The starting design is an antibody Fv set against a DUF3081 domain-containing protein from Gammaproteobacteria. All structures and outcomes here are predictions from a structural model, plausible but never measured.

Target: MSLSQHLFVFNHVLSKGKKHDDKYHLDGLTAWHDIDGYTCYLGYRDLVMTLMFHGRFSYEYQDRIVYNDFNSLVMGIFRRLSSNSIVG

Starting design: VH: QVQLQQSGAEVKKPGESLKISCEASGYNFDIYLIGWVRQMPGKGLEWMGIIFPEYGNTRYSPPFQGQVTITADRSITTAYLEWSSLKASDTAMYYCARGELPPGESGLDPWGQGTLVTVSS VL: DIQMTQSPDSLAVSLGERATINCESSQTLVSEDGDINFLAWYQQKPGQPPKLLISWASRRASGVPDRFSGSGSGTSFTLTISSLQAEDVAVYYCQQNYDLPFTFGQGTRLEIK

This is the structural model for those sequences.
């Protein structure tokens, strides 16, 4: 599991997403942060990935299928955006 | 284009108050941090603290806790650094710089042009 | 607080030659999964504000020339300029972004030999 891919996608959703109910939405993902900005969140359906200091992270979810779909979606977005910047 | 525009140079006497500004433009002020960095004449960079302007919460490096106050005004996308009583040792260049969330994640980019503060008796 | 120590304090390198600047942290800067090192490099040219060169130890910032590269992991990091140019005369700083306060190294002055 690659923290860098998830942080890349988190910042993508935060900067390019549409704000609704104090959260940013893009491509089925939701990005938000706590009141002081130190804890950040990336959501997909009922799954929440928590991003903390020291490069620590955790997941909360009920269904492993949702977890697998989340990580596949994150990796897909990361690869799409990374391939757009490389030619040859 | 993303820019941080700082207020002009200041010449002050010890004991005076001062509030310098850092006006942000070209980006969503609500999803970024503003950090302040001191550089004393001929010296290196010192991280002073950060503010998350959306809610006004701050964190300071220990030497600066209680010595300065960092604030922000979201309505004009501006952060501030304030002294209630300047000391000669406050003579320095002061930079503001933008940080991403989570704090520290991608370094500071961009930086303001700097505000020179000179405190002499 | 995490202490950041750069070496050397200054160096002189001939145009077109390789410059190497080291940065060492008093504790690890690596993420839980080993993927990210929370270390940034900045360039400060005379009379100018600092400019971000490298984040996450090795990721070049937008617009930074390919001759600048960062490497290292854990507590030991290196900034390399593969072919020094005149405009690279500056003071270079590392900064840890792992834990508050986000401390800087003392700086390394780079000059043309």
């Amino acid at each position: 599991m690659s923290l860098s891919q998830h942080l890349f996608v988190f910042n993508h959703v935060l900067s390019k997403g549409k704000k609704h109910d104090d959260k940013y939405h893009l491509d089925g993902l939701t990005a938000w942060h706590d009141i002081d900005g130190y804890t950040c969140y990336l959501g997909y359906r009922d799954l929440v990935m928590t991003l903390m200091f020291h490069g620590r992270f955790s997941y909360e979810y009920q269904d492993r299928i949702v977890y697998n779909d989340f990580n596949s979606l994150v990796m897909g977005i990361f690869r799409r955006l990374s391939s757009n910047s490389i030619v040859g | 284009q993303v820019q941080l525009q700082q207020s002009g140079a200041e010449v002050k006497k010890p004991g005076e108050s001062l509030k310098i500004s850092c006006e942000a433009s070209g980006y969503n002020f609500d999803i970024y941090l503003i950090g302040w960095v001191r550089q004393m004449p001929g010296k290196g960079l010192e991280w002073m603290g950060i503010i998350f302007p959306e809610y006004g919460n701050t964190r300071y490096s220990p030497p600066f806790q209680g010595q300065v106050t960092i604030t922000a005004d979201r309505s004009i996308t501006t952060a501030y650094l304030e002294w209630s009583s300047l000391k000669a040792s406050d003579t320095a260049m002061y930079y503001c710089a933008r940080g991403e969330l989570p704090p520290g994640e991608s370094g500071l980019d961009p930086w303001g042009q700097g505000t020179l503060v000179t405190v002499s008796s | 607080d995490i202490q950041m120590t750069q070496s050397p304090d200054s160096l002189a390198v001939s145009l077109g030659e390789r410059a190497t600047i080291n940065c060492e942290s008093s504790q690890t800067l690596v993420s839980e999964d080993g993927d990210i090192n929370f270390l940034a490099w900045y360039q400060q040219k005379p009379g100018q504000p600092p400019k971000l060169l490298i984040s996450w130890a090795s990721r070049r910032a937008s617009g930074v020339p390919d001759r600048f590269s960062g490497s290292g992991s854990g507590t030991s990091f290196t900034l390399t300029i593969s072919s020094l140019q005149a405009e690279d005369v500056a003071v270079y700083y590392c900064q840890q972004n792992y834990d508050l306060p986000f401390t800087f190294g003392q700086g390394t002055r780079l000059e043309i030999k």

Residues are numbered sequentially along each chain, not by an antibody scheme. The heavy chain's first loop lies against the target's Leu14, Ser15 and Tyr24, and its second covers target His33 through Tyr38. Its third reaches from the target's Leu7 and Asn11 across to Cys40 and Phe53. The light chain meets the target's N-terminus, Ser2 to Leu7, and the stretch from Phe53 to Phe57.

Each mutant is built on the incumbent, the best design so far, and compared with it.

## Mutant 1: light-chain 36, 38 and 99

The light-chain Ile36Asn, Phe38Glu and Asp99Tyr variant is predicted to bind the target far worse. Asn36 trades nonpolar contact with target Leu3 and Ser4 for hydrogen bonds to Ser2 and Ser4. Glu38 gives up the ring's contact with target Gly55, and Tyr99 touches target His54 without the aspartate's hydrogen bond. The new polar bonds seem not to repay these losses, though no single change can be blamed.

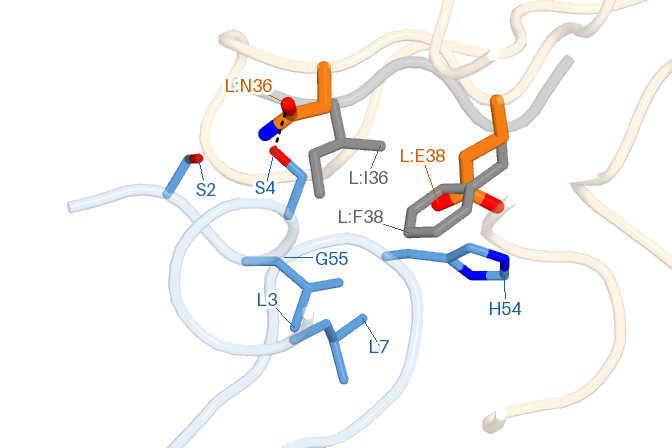
Light-chain Ile36Asn and Phe38Glu near target Ser2, Leu3, Ser4, His54 and Gly55, with old side chains gray, new ones orange and target residues blue. Each close-up shows one of several predicted models, with close polar atoms joined by dashes; only those that persist from model to model count as bonds in the text.

## Mutant 2: heavy-chain 103

After heavy-chain Pro103Phe, predicted binding remains comparable. The phenylalanine keeps proline's contacts with target Tyr38 and Phe53 but not Gly37, while heavy-chain Pro102 leaves target Leu7 and Cys40. A larger ring apparently brings no net benefit, and the starting design stays the incumbent.

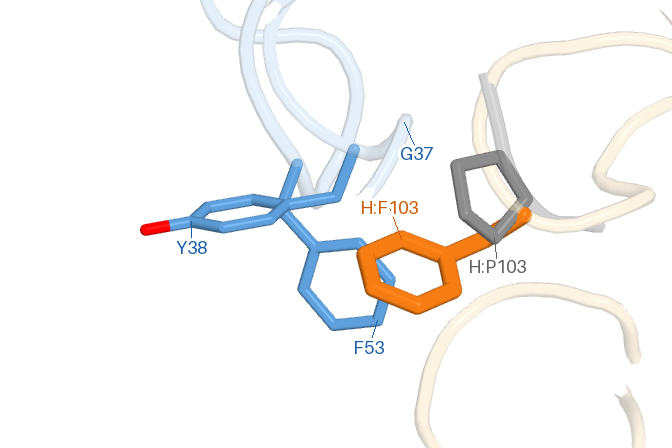
Heavy-chain Pro103Phe beside target Gly37, Tyr38 and Phe53.

## Mutant 3: heavy-chain 31, 57 and 101

According to the model, heavy-chain Ile31Trp, Asn57Lys and Leu101Asp together greatly decrease binding. Originally, Ile31 rests against target Leu14, Ser15 and Tyr24, Asn57 bonds to the backbone of target Asp36, and Leu101 touches target His33 and Gly37. The mutant cannot be placed reliably, so its contacts are unknown. Added bulk or a charge replacing leucine could be responsible.

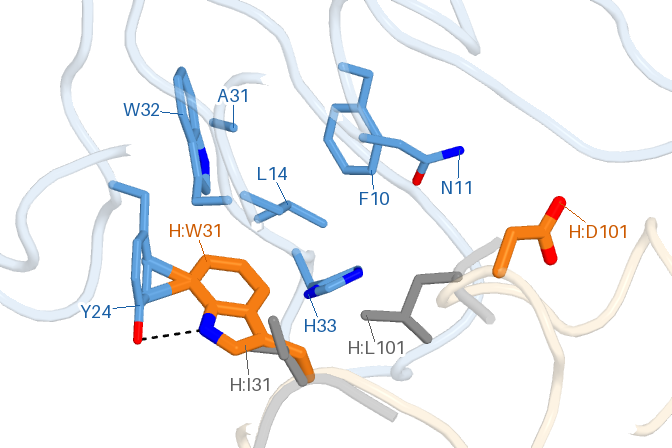
Heavy-chain Ile31Trp and Leu101Asp with target Phe10, Asn11, Leu14, Tyr24 and His33.

## Mutant 4: heavy-chain 28 and 59

Heavy-chain Asn28Leu with Arg59Ala amounts to a predicted setback. Leu28 touches target Ser15 but cannot make asparagine's hydrogen bond to target Tyr24. Ala59 only grazes target Tyr38, which the long arginine lay against. Either loss could account for the decline.

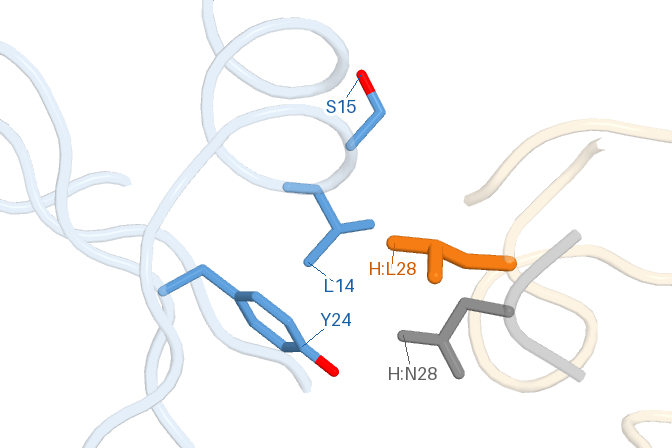
Heavy-chain Asn28Leu near target Leu14, Ser15 and Tyr24.

## Mutant 5: heavy-chain 31 and light-chain 98

With heavy-chain Ile31Val and light-chain Tyr98Gly, binding is expected to stay level with the incumbent. Valine holds target Leu14 and Tyr24, and heavy-chain Tyr32 takes over the contact with Ser15. Gly98 replaces tyrosine's packing against target His54 with a backbone hydrogen bond. These compensations may explain the tie, and neither change is kept.

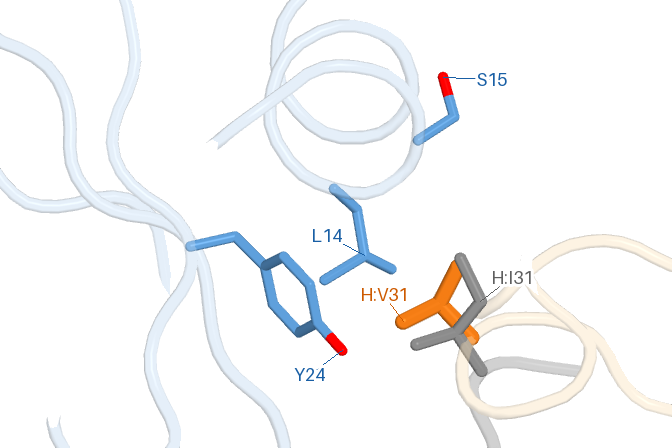
Heavy-chain Ile31Val beside target Leu14, Ser15 and Tyr24.

## Mutant 6: heavy-chain 31 and light-chain 100

Versus the incumbent, the heavy-chain Ile31Leu and light-chain Leu100Ser variant is probably the weaker binder. Leu31 keeps the same target partners as valine did, although the nearby bond from heavy-chain Asn28 to target Tyr24 disappears. Small, polar Ser100 loses target Phe53 and hardly reaches Tyr38. Uncovering these aromatic rings is a plausible cost, but it is not tested alone.

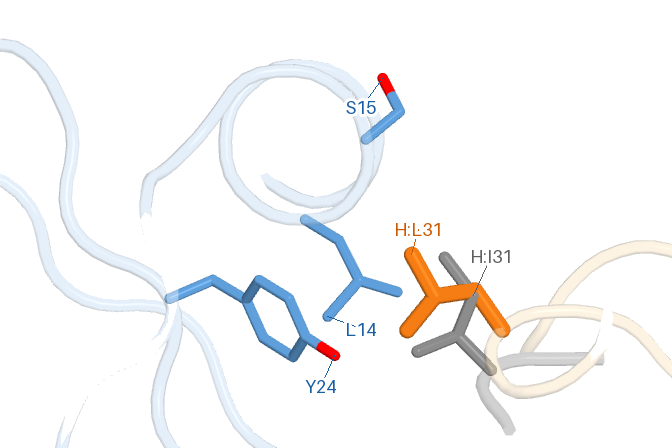
Heavy-chain Ile31Leu beside target Leu14, Ser15 and Tyr24.

## Mutant 7: heavy-chain 52

The heavy-chain Phe52Gln variant is predicted to bind better. Phenylalanine spans target His33, Ile35, Asp36 and Gly37, whereas glutamine touches only Gly37, and heavy-chain Tyr55 gains contact with His33. The contacts alone do not explain the gain. Perhaps a flexible, polar side chain suits this aspartate-bearing loop better than a rigid ring. This mutant becomes the incumbent.

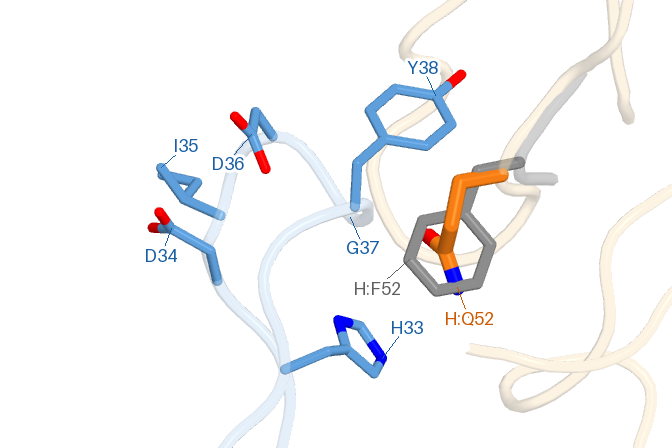
Heavy-chain Phe52Gln against the target stretch from His33 to Tyr38.

## Mutant 8: heavy-chain 57 and 105, light-chain 36

After heavy-chain Asn57Ala and Glu105Met with light-chain Ile36Val, modelled binding improves. Ala57 gives up hydrogen bonds to target Asp36 and Tyr38 and sits against Ile35 and Asp36, while heavy-chain Arg59 gains a salt bridge to Asp36. Met105 keeps target Leu7 and exchanges a hydrogen bond to Asn11 for packing. Val36 still touches target Leu3 and Ser4.

The small alanine may let the loops settle together, and methionine may suit the leucine better than a charge does. The credit cannot be divided, and all three changes are carried forward.

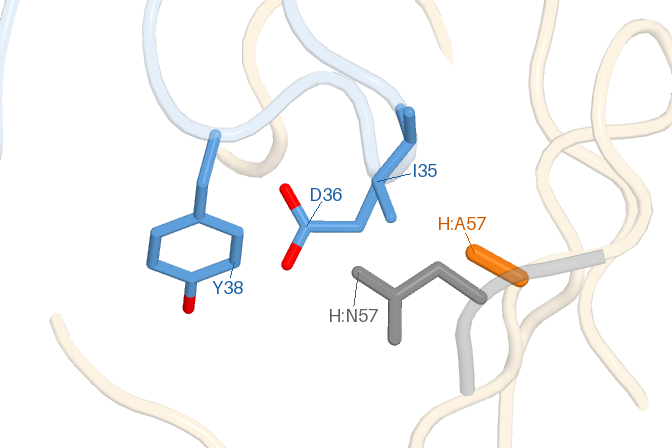
Heavy-chain Asn57Ala near target Ile35, Asp36 and Tyr38.

## Mutant 9: heavy-chain 30 and light-chain 98

According to the model, heavy-chain Asp30Val with light-chain Tyr98Ser leaves binding essentially unaffected. Asp30 only brushes target Lys19, Tyr24 and His33 at this stage, and valine finds no lasting partner. Ser98 replaces ring packing with a backbone bond to target His54, much as glycine did, suggesting that the ring is dispensable. The incumbent stands.

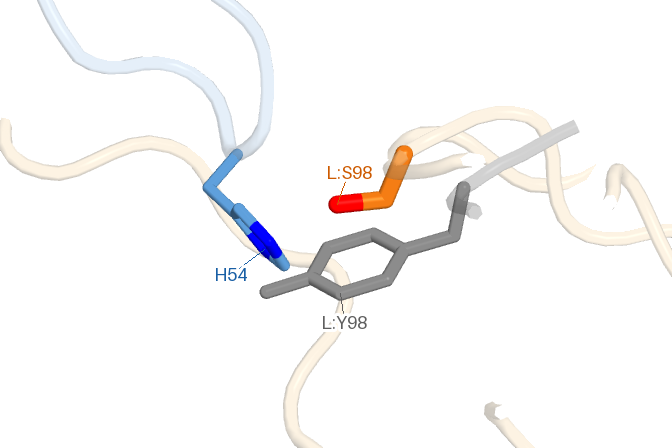
Light-chain Tyr98Ser beside target His54.

## Mutant 10: heavy-chain 102 and light-chain 32

Heavy-chain Pro102Arg with light-chain Glu32Val is a predicted improvement. Proline touches target Leu7, Phe10 and Cys40; arginine instead lies against Tyr38 and Phe53 and bonds backbone to backbone with Gly37. Unlike proline, it has a backbone NH to donate, and its long side chain suits aromatic faces. Heavy-chain Leu101 and Pro103 take over target Cys40, and Pro103 also reaches Leu51.

Val32 retains contact with target Arg56 and adds a backbone bond to His54. The gain may come from this rearranged fit, and both changes enter the incumbent.

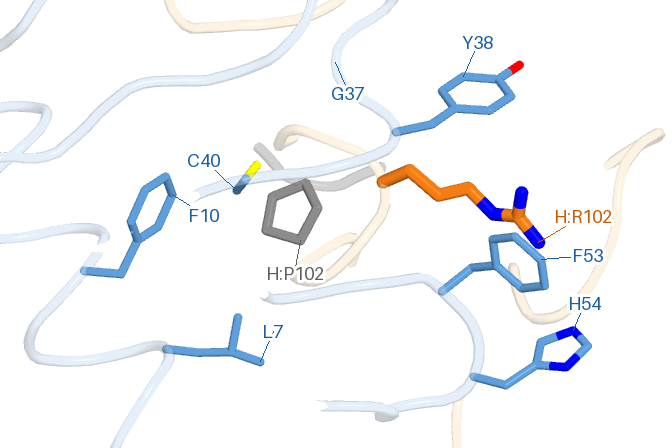
Heavy-chain Pro102Arg among target Leu7, Phe10, Gly37, Tyr38, Cys40 and Phe53.

## Mutant 11: heavy-chain 52 and 103

With heavy-chain Gln52Phe and Pro103Phe, binding is expected to fall far below the incumbent's. Phe52 touches target His33 and Asp36 just as glutamine now does, but it undoes an earlier gain. Phe103 keeps target Tyr38 while losing Cys40, Leu51 and Met52, and heavy-chain Arg102 leaves target Phe53. Though tolerated earlier, a large ring at 103 may no longer fit the rearranged loop.

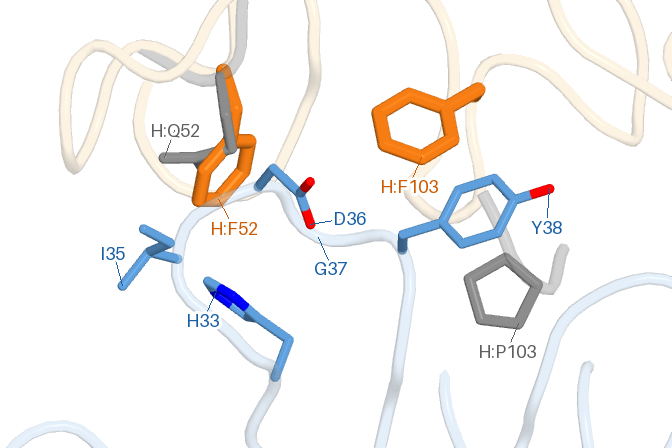
Heavy-chain Pro103Phe and Gln52Phe near target His33, Ile35, Asp36 and Tyr38, with the old binder laid onto the new pose.

## Mutant 12: heavy-chain 52

Against the incumbent, heavy-chain Gln52Tyr probably gives the weaker binder. Tyrosine keeps target Asp36 but shifts from His33 toward Gly37 and Tyr38, and heavy-chain Leu101 loses its own contact with Gly37. Both aromatic residues tried here fare worse than glutamine, which suggests that a ring crowds this loop.

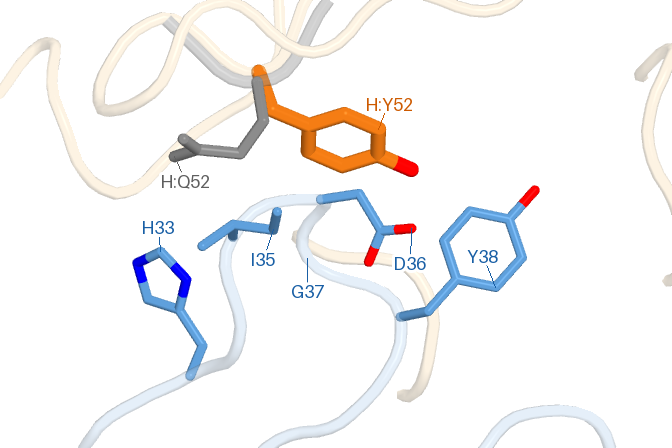
Heavy-chain Gln52Tyr beside target His33, Ile35, Asp36, Gly37 and Tyr38.

## Mutant 13: heavy-chain 54 and 103, light-chain 33

The variant combining heavy-chain Glu54Ala and Pro103Phe with light-chain Asp33Asn is predicted to bind far worse. Alanine loses Glu54's salt bridge to target Lys19 and hydrogen bond to His33. Phe103 moves off target Tyr38, Cys40 and Leu51 toward Phe53 and Gly55. Asn33 drops the hydrogen bond to the backbone of target Leu3. Separate parts of the interface suffer at once, and each may contribute.

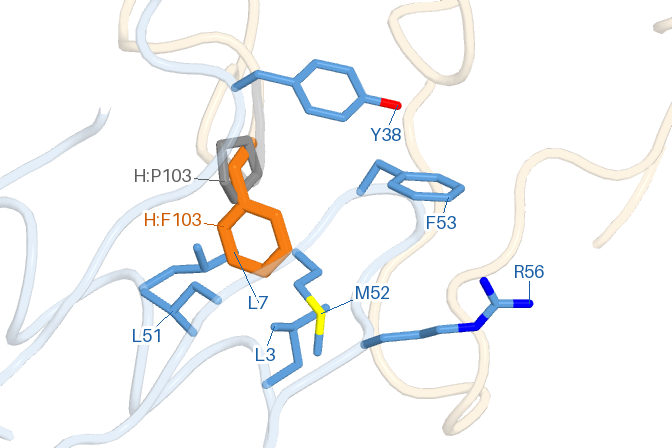
Heavy-chain Pro103Phe with target Tyr38, Leu51, Met52 and Phe53.

## Mutant 14: light-chain 33

After light-chain Asp33Asn alone, computed binding deteriorates. Asparagine touches target Leu3 and Phe57 but lacks the bond to Leu3's backbone, which passes to light-chain Asp35. Farther off, heavy-chain Asp30 loses the salt bridge it now makes with target Lys19. A carboxylate probably suits the start of the target's helix, where backbone NH groups are exposed, better than a neutral amide.

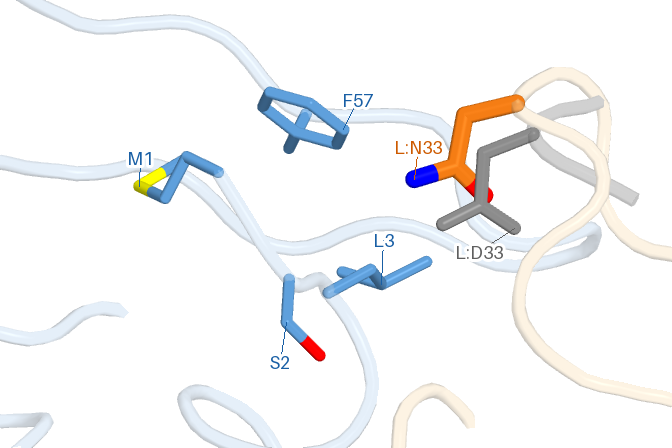
Light-chain Asp33Asn near target Met1, Ser2, Leu3 and Phe57.

## Mutant 15: heavy-chain 30, 54 and 59

According to the model, heavy-chain Asp30Gly, Glu54Phe and Arg59Leu sharply decrease binding. Both acidic residues lose their salt bridges to target Lys19 and their hydrogen bonds to His33. Phe54 touches target Asp22, removing a like-charge pairing, and Leu59 preserves contact with target Tyr38. Stripping the lysine of its partners is the likeliest cost.

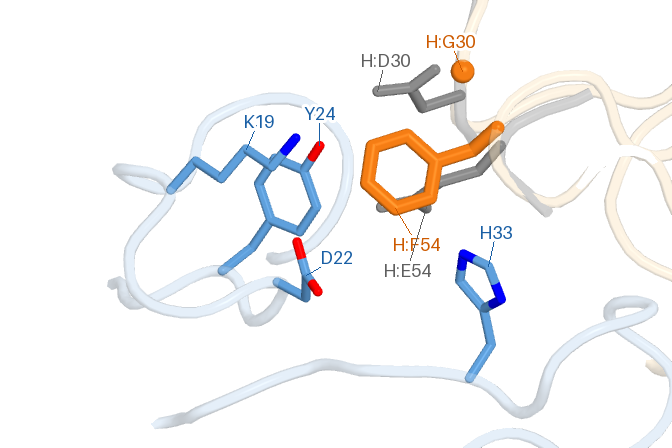
Heavy-chain Glu54Phe and Asp30Gly near target Lys19, Asp22, Tyr24 and His33.

## Mutant 16: heavy-chain 102 and light-chain 33

Heavy-chain Arg102Pro with light-chain Asp33Asn is a large predicted setback. Proline returns to target Leu7 and Cys40, abandoning Tyr38, Phe53 and the backbone bond to Gly37. Asn33 again lacks the bond to target Leu3. Since Asp33Asn alone costs less, the further drop suggests that Arg102 matters in its own right.

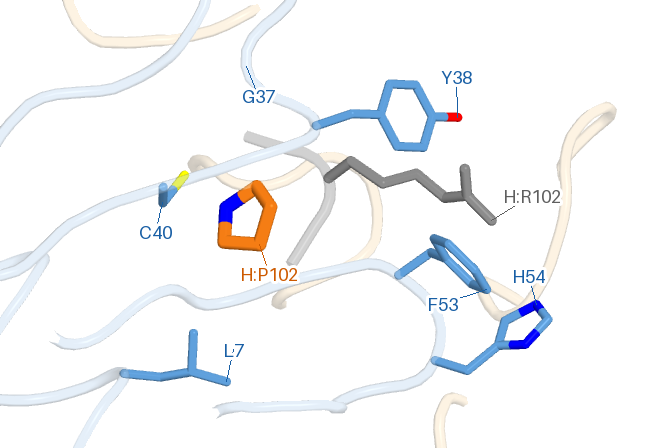
Heavy-chain Arg102Pro among target Leu7, Gly37, Tyr38, Cys40 and Phe53.

## What the target asks of a binder

The best design is mutant 10, predicted to bind far better than the start, with a confidently modelled interface. It carries heavy-chain Phe52Gln, Asn57Ala, Pro102Arg and Glu105Met, plus light-chain Glu32Val and Ile36Val.

Final design: VH: QVQLQQSGAEVKKPGESLKISCEASGYNFDIYLIGWVRQMPGKGLEWMGIIQPEYGATRYSPPFQGQVTITADRSITTAYLEWSSLKASDTAMYYCARGELRPGMSGLDPWGQGTLVTVSS VL: DIQMTQSPDSLAVSLGERATINCESSQTLVSVDGDVNFLAWYQQKPGQPPKLLISWASRRASGVPDRFSGSGSGTSFTLTISSLQAEDVAVYYCQQNYDLPFTFGQGTRLEIK

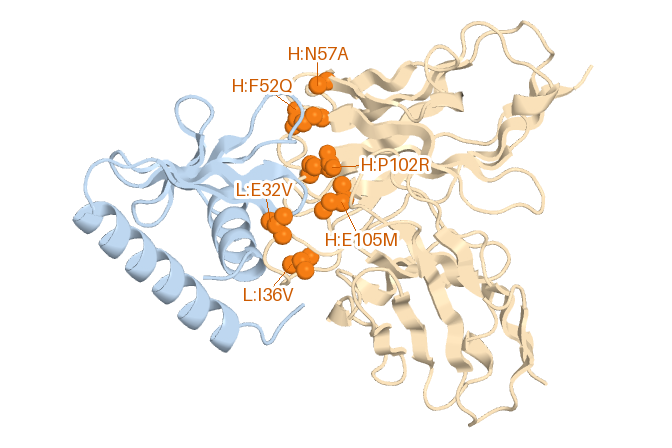
The whole final complex, with the target pale blue, the binder pale orange and side chains that differ from the start as orange spheres.

The predictions favor covering target Tyr38 and Phe53 with heavy-chain Arg102, with compact Pro103 beside target Cys40, Leu51 and Met52. Heavy-chain Arg59 and light-chain Leu100 also lie against Tyr38, and mutants that shorten either to a small residue fare worse. Along target His33 to Gly37, the model prefers glutamine at heavy-chain 52 and accommodates alanine at 57.

Acidic side chains are favored at both ends of the site: light-chain Asp33, alongside Asp35, at the target's N-terminal helix, and heavy-chain Glu54, alongside Asp30, at target Lys19. Modest aliphatic residues appear to suit heavy-chain 31 and 101 and light-chain 36, while light-chain 98 tolerates small replacements.

The predictions argue most directly against an aromatic ring at heavy-chain 52 and against neutralizing light-chain Asp33. On evidence from combined changes, they also discourage removing the partners of target Lys19, restoring proline at heavy-chain 102, or placing phenylalanine at 103 once Arg102 is present.